# Substitutions in a nanobody designed against a DUF429 domain-containing protein

Target, a DUF429 domain-containing protein: MPYGTLPVVVGIDLAGSPRRPTGLCLLDGTRAVTSVAFGDEEILALVKLARPAIVPIDAPLSLPSGRRSIHARTGEHLRECDRELLRRKIRFFPITLGPMRMLTARGLALKRRLVKMDYRPVECYPGAAQDVWGLPRQHRDLFGLLAGLRRLGLRGLKKTATSDELDAATAALVGRWFLDGRGTMLGGEEGILVPVIAGCGRVV

Starting nanobody, numbered sequentially along the chain: EVQLVESGGGLVQPGRSLTLSCAASGFIFSVGLMGWYRQAPGKQRELVAAIVVNLIKYADSVKGRFTISRDNAKNSIYLQMNSLRPEDTALYYCAAWDASLDRWYWGQGTQVTVSS

Predicted complex (target, then binder):
Amino acid sequence: MPYGTLPVVVGIDLAGSPRRPTGLCLLDGTRAVTSVAFGDEEILALVKLARPAIVPIDAPLSLPSGRRSIHARTGEHLRECDRELLRRKIRFFPITLGPMRMLTARGLALKRRLVKMDYRPVECYPGAAQDVWGLPRQHRDLFGLLAGLRRLGLRGLKKTATSDELDAATAALVGRWFLDGRGTMLGGEEGILVPVIAGCGRVV
Amino acid sequence: EVQLVESGGGLVQPGRSLTLSCAASGFIFSVGLMGWYRQAPGKQRELVAAIVVNLIKYADSVKGRFTISRDNAKNSIYLQMNSLRPEDTALYYCAAWDASLDRWYWGQGTQVTVSS
């Protein structure tokens, strides 16, 4: 793996509340350094330090067409990227589901701040990427996920990494694949970034 | 008002060591990123080392020689500078970035001179 020639990526496994841990992964070359943060200020400081080319975030970063607020009782519940997930039979939670509303609100706010700072936030769904790569989802087999990410070339992941940290590392790797031309956006420009394995045409 | 006070600079011979200290004081604010920057005469200010949470970044020119550390209880950061070279000669600034205001705060600087 070449060192120092690859863009830096910061992956974020965003929690719905600053009282719960958010996973963070700084990917520089093959070196992945993970941590846990709680407040948005900590997250933004890491991004500021890292100056990443792209910031994949495990959180909804858009609303359905025509919906002005995630908190509104009426309006569309599914985004086009959500419909793409349905077509592919990928399990997900609709963004208007109760706990998802808090996460979506936080994700939209974080996206606005990152864009204002001239960074490139993109929505990522680590579970879909893990499915594409044939890795176990973190809930099913955390140690197997760690091993799989190492086999995909990540160095520096600790044996004690939490599920939040490994999902953040997954998000960072998806961002790396996208920059290498090995990713696609489901549901348009503001959709969900997923990796693509060449030669099979498989997205998930 | 946020104030950053550096100390520990001085004149040293090549190959020797120095430790810089920076203490933050003033109004309570959200500080997510602190670091050391330096400016040599006629050059632009450049990052030396920075720390956020438990993540650290070093300039390539100082990796393996300098170590940044942070003491949250004292609102302080330190820079251990080993194997100093004449090209490390510069005015060293402590800096802190406030995420809430998207604002940098700077100290007055402490001079480090590496000369025979």

All structures and effects described here were predicted, and none rests on a binding measurement.

## Trial 1: L101T

L101T, in CDR3, left predicted binding about level with the starting design, which remained the reference (the best design so far). Neither leucine nor the smaller, more polar threonine made a lasting contact with the target, which probably explains the tolerance.

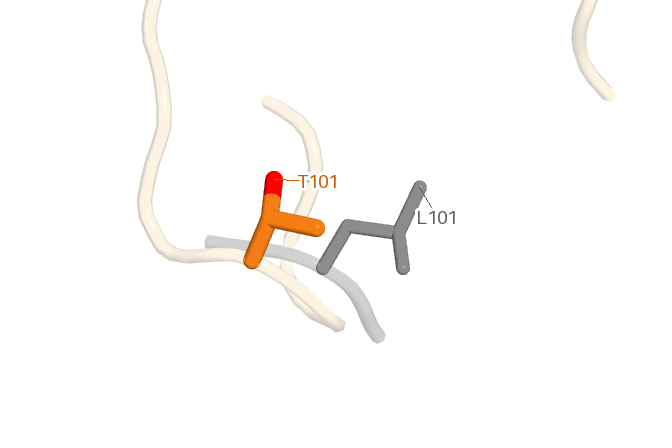
Binder substitution L101T, with the old side chain gray and the new one orange; target residues, blue elsewhere, are too distant to be drawn. Only one of the repeated predictions is pictured each time, with dashes for its possible hydrogen bonds; the text counts only contacts that most of the models share.

## Trial 2: L33T

L33T, in CDR1, was predicted to bind far more weakly and was discarded. Binder L33 had rested against target K48 and L49, whereas the variant could not be placed reliably. Threonine is shorter and carries a hydroxyl, so it probably covered this nonpolar stretch of helix less well.

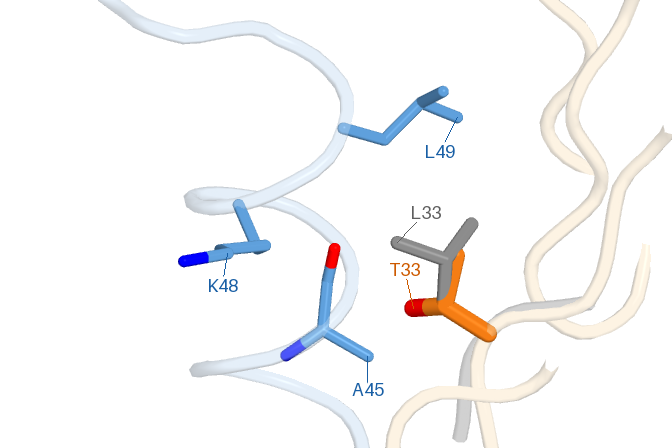
L33T overlaid on the reference pose, with target A45, K48 and L49.

## Trial 3: A99Q

A99Q, in CDR3, gave a large predicted loss and was not kept. The alanine had lain against target E41 while its backbone hydrogen-bonded to target R113. No dependable binding mode emerged with glutamine, suggesting that this close approach left little room for a longer side chain.

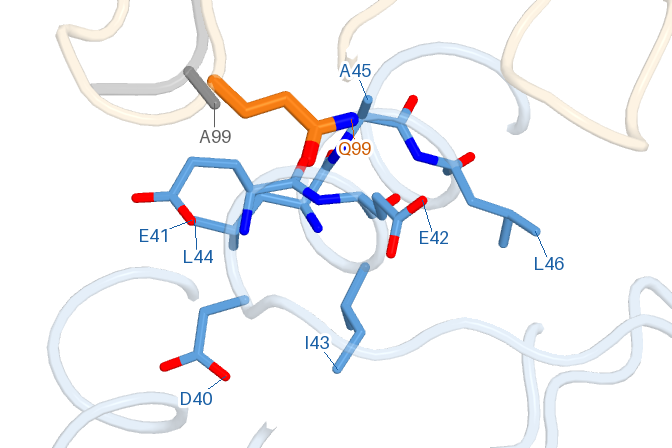
A99Q overlaid on the reference pose, with target residues D40 through L46.

## Trial 4: V52F/K57L

The CDR2 pair V52F/K57L was predicted to impair binding severely and was dropped. Binder V52 had nestled among target A45, L46 and L49, and binder K57 had also leaned on L49. The variant's placement was uncertain. Phenylalanine may have crowded the helix, but the trial did not separate the two substitutions.

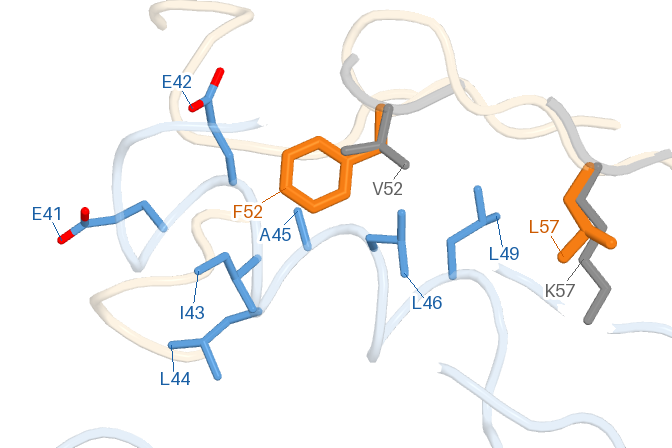
V52F/K57L overlaid on the reference pose, with target residues including A45, L46 and L49.

## Trial 5: L33D

L33D produced a large predicted loss, so the reference stood. The leucine's contacts with target K48 and L49 gave way to a poorly defined complex. Aspartate could in principle pair with the lysine, but losing hydrophobic surface and setting a charge beside target L49 probably cost more.

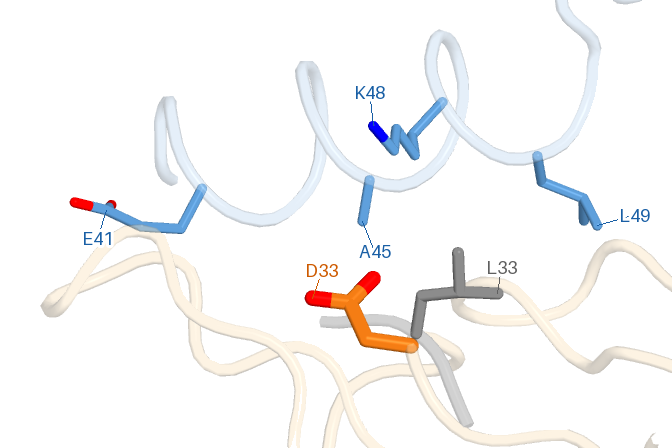
L33D overlaid on the reference pose, with target E41, A45, K48 and L49.

## Trial 6: A50Y

With A50Y in CDR2, the nanobody was predicted to bind far more weakly, and alanine was retained. Binder A50 had only grazed target L49, yet the tyrosine variant had no reliable placement. A light contact need not mean spare room, and the ring may not have fitted between the proteins.

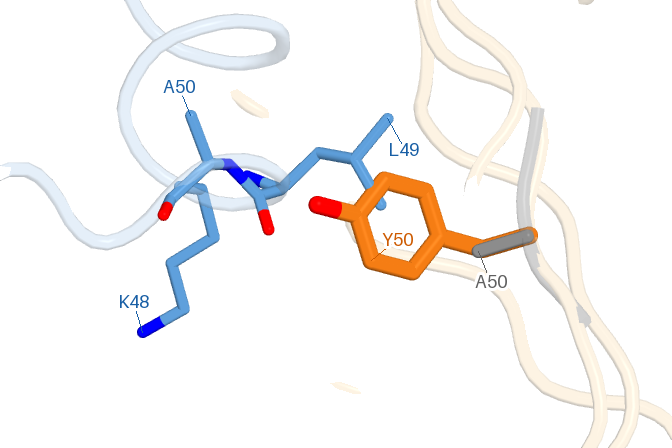
Binder A50Y overlaid on the reference pose, with target K48, L49 and A50.

## Trial 7: A99N

A99N was predicted to impair binding greatly and was set aside. No trustworthy arrangement replaced the alanine's contact with target E41 and its backbone hydrogen bond to target R113. Asparagine is shorter than glutamine, so even a modest polar enlargement appeared to be too much here.

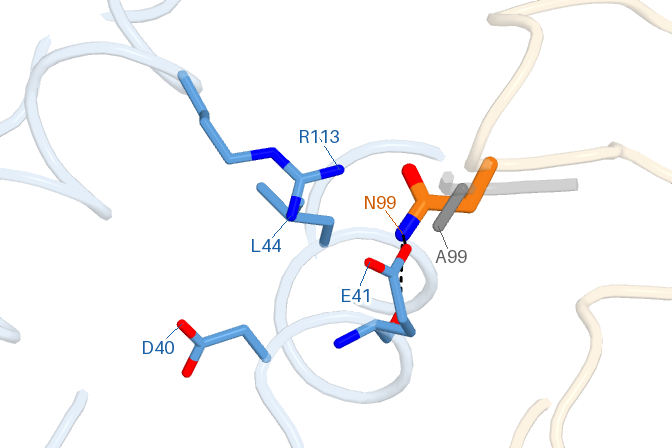
A99N with target D40, E41, L44 and R113.

## Trial 8: L55Q/K57A

A large predicted loss followed L55Q/K57A in CDR2, leaving the reference unchanged. Binder L55 and K57 had covered target L46 and L49, respectively, and the variant could not be positioned with confidence. Both substitutions reduced the nonpolar surface available to those leucines, so either could have contributed.

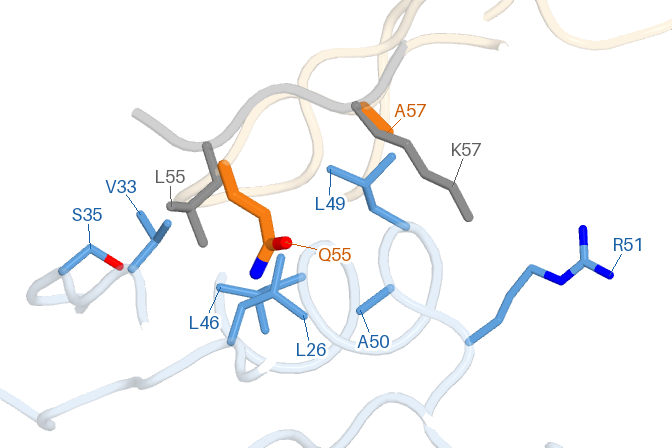
L55Q/K57A overlaid on the reference pose, with target residues including L26, L46 and L49.

## Trial 9: G32F

G32F, in CDR1, was predicted to bind more tightly and became the reference. Neither glycine nor phenylalanine touched the target consistently, and the new contacts arose in CDR2. Binder V53 reached target L46, binder N54 hydrogen-bonded to the backbone of target T34, and binder L55 met target L26. Replacing a flexible glycine with a bulky residue may have helped indirectly, by settling the neighbouring loops.

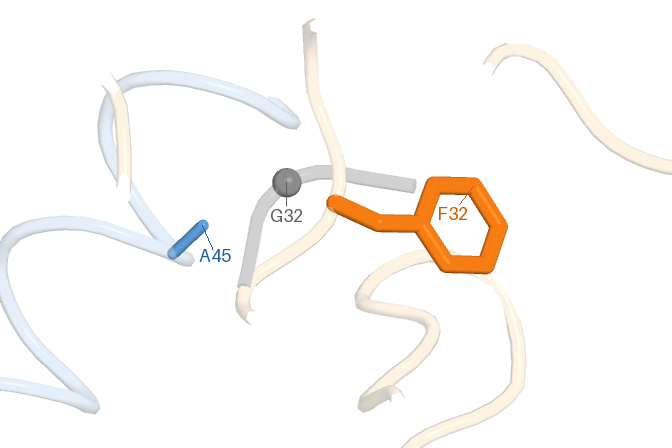
G32F with target A45.

## Trial 10: L33F/V52F

L33F/V52F was predicted to bind far more weakly than the new reference and was rejected. Binder L33 had fitted against target K48 and L49, and binder V52 against target A45, L46 and L49. With both enlarged, no well-defined complex emerged. Hydrophobicity was preserved, which pointed to size or shape as the problem, although neither substitution was tested alone.

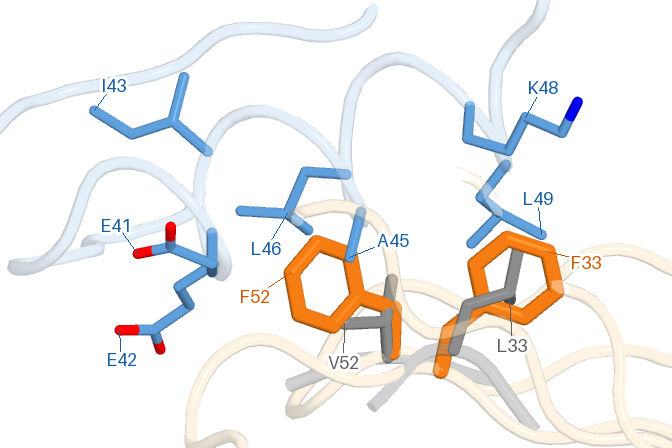
L33F/V52F overlaid on the reference pose, with target residues including A45, L46, K48 and L49.

## Trial 11: K57L

K57L alone caused a large predicted loss and was not carried forward. Leucine kept the lysine's contact with target L49 and added target L26, but the nanobody shifted. The contacts that binder V53, N54 and L55 had gained with G32F disappeared. The added hydrophobic contact therefore seemed to come at the expense of the fit along the rest of CDR2.

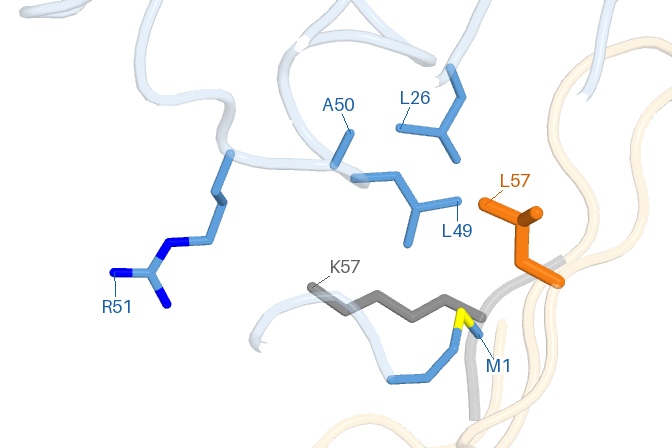
K57L with target M1, L26, L49, A50 and R51.

## Trial 12: V52N

V52N was predicted to impair binding sharply, and valine stayed. The nanobody adopted a different binding mode, in which residue 52 left target A45, L46 and L49 to lie against target R91 and hydrogen-bond to the backbone of target F92. A polar amide probably suited the original hydrophobic patch poorly, and the alternative site did not compensate.

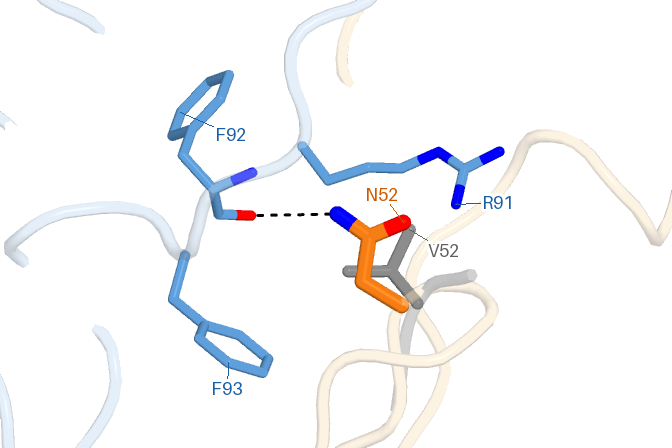
V52N with the reference binder overlaid on the new pose, beside target R91, F92 and F93.

## Trial 13: S100D

S100D, in CDR3, made little difference to predicted binding and was not adopted. Serine had only brushed target E41 and R113. Aspartate formed a salt bridge with R113 but also pressed against the negatively charged E41, so attraction and repulsion may have roughly cancelled.

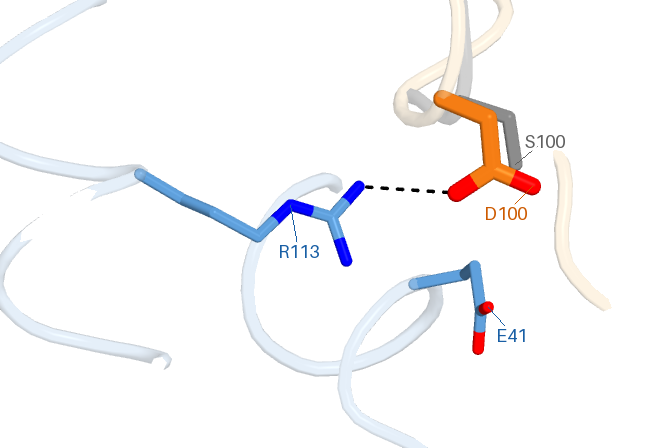
S100D with target E41 and R113.

## Trial 14: V53L

V53L, in CDR2, brought a predicted gain and joined G32F in the reference. Valine had sat against target E42 and L46, whereas leucine made only glancing contact with these and with target L24, S35, V36 and A37. Binder F32 now met target E41 and E42, while binder A99 lost a contact with target L44. The leucine's light contacts did not clearly explain the gain, which may have reflected better seating of F32.

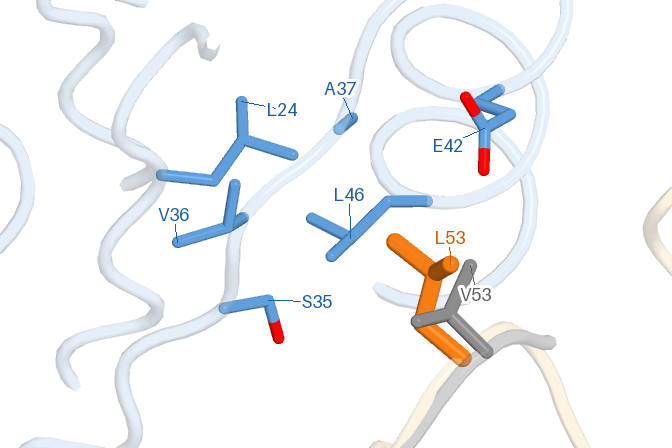
V53L with target L24, S35, V36, A37, E42 and L46.

## Trial 15: V52Q

The V52Q variant was predicted to bind far more weakly and was discarded. The valine's fit against target A45, L46 and L49 gave way to an uncertain placement. Like phenylalanine and asparagine, glutamine departed from the compact, nonpolar character that this patch appeared to require.

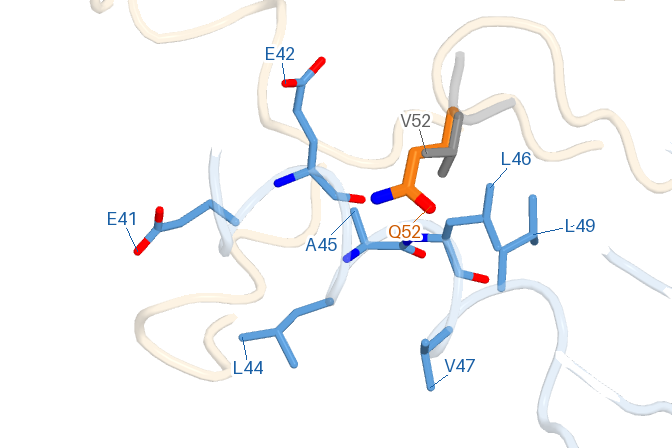
V52Q overlaid on the reference pose, with target residues including A45, L46 and L49.

## Trial 16: S30K

Predicted binding was essentially unchanged by S30K in CDR1, so the reference kept serine. That serine had skimmed target E41, but lysine found no steady partner despite its complementary charge. A salt bridge appeared elsewhere, between binder D102 and target K48, without an evident net benefit.

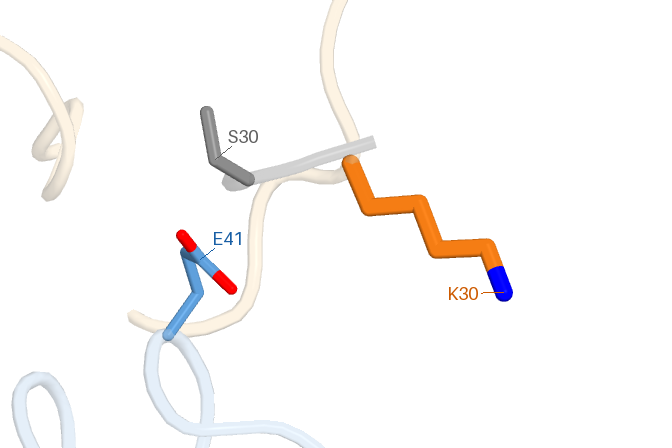
S30K with target E41.

## Trial 17: L55F/D98L

L55F/D98L was predicted to improve binding, and both substitutions entered the reference. In CDR2, L55 had touched target L26 and L46; phenylalanine kept those contacts and spread over target strand residues L24, V33, T34 and S35. In CDR3, residue 98 had no persistent target contact before or after, although binder A99 regained target L44. The ring's broader coverage was a plausible cause, but an effect of D98L on loop shape could not be excluded.

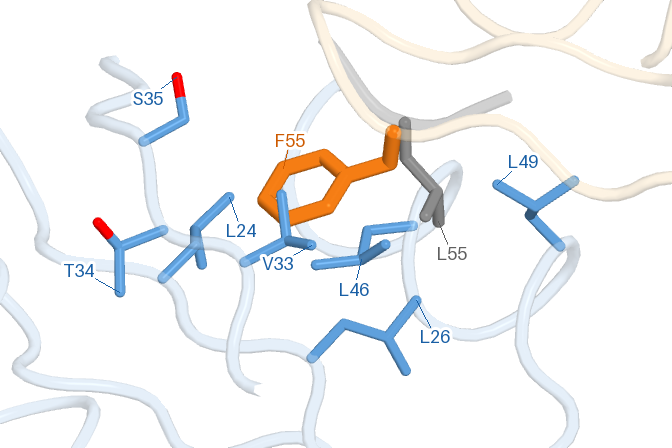
L55F with target L24, L26, V33, T34, S35, L46 and L49.

## Trial 18: K57V

K57V resulted in a large predicted loss and was not kept. In this reference, binder K57 both lay against target L49 and hydrogen-bonded to its backbone, whereas the valine variant lacked a credible binding mode. Together with K57L, this suggested that a branched hydrophobic residue could not replace lysine's long reach and charged tip.

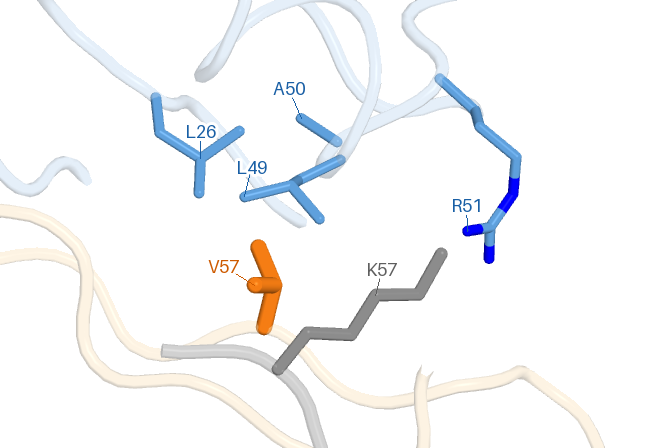
K57V overlaid on the reference pose, with target L26, L49, A50 and R51.

## The combined design: G32F/V53L/L55F/D98L

The best design overall carried G32F/V53L/L55F/D98L. It was predicted to bind far more tightly than the starting nanobody, and its interface was modelled with confidence.

Final sequence: EVQLVESGGGLVQPGRSLTLSCAASGFIFSVFLMGWYRQAPGKQRELVAAIVLNFIKYADSVKGRFTISRDNAKNSIYLQMNSLRPEDTALYYCAAWLASLDRWYWGQGTQVTVSS

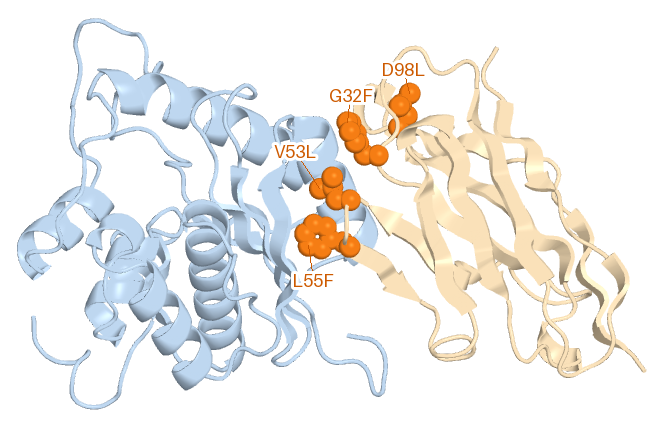
The whole final complex, with the target pale blue, the binder pale orange and the side chains of G32F/V53L/L55F/D98L as orange spheres.

The predictions favored closely fitted nonpolar side chains against the target helix bearing A45, L46, K48 and L49. Leucine at binder position 33 and valine at 52 were central, with lysine at 57 supplying both a contact and a hydrogen bond to target L49. In CDR3, a small alanine at 99 suited the close backbone approach to target R113. Binder W97 covered target L44, A45, K48 and M117, and binder W104 adjoined target K48, although neither tryptophan was varied.

Around this core, the predictions favored larger hydrophobic residues: phenylalanine at binder position 32, leucine at 53 and, tested only alongside D98L, phenylalanine at 55 over the target's strands. Hydrogen bonds from binder N54 to target T34 and S35, and from the backbone of binder S100 to target E41, completed the interface.

They disfavored polar residues at binder positions 33 and 52, aromatic rings at both together, tyrosine at 50, amide side chains at 99 and hydrophobic replacements for K57. Adding a charge at the peripheral binder positions 30 or 100 offered no predicted advantage.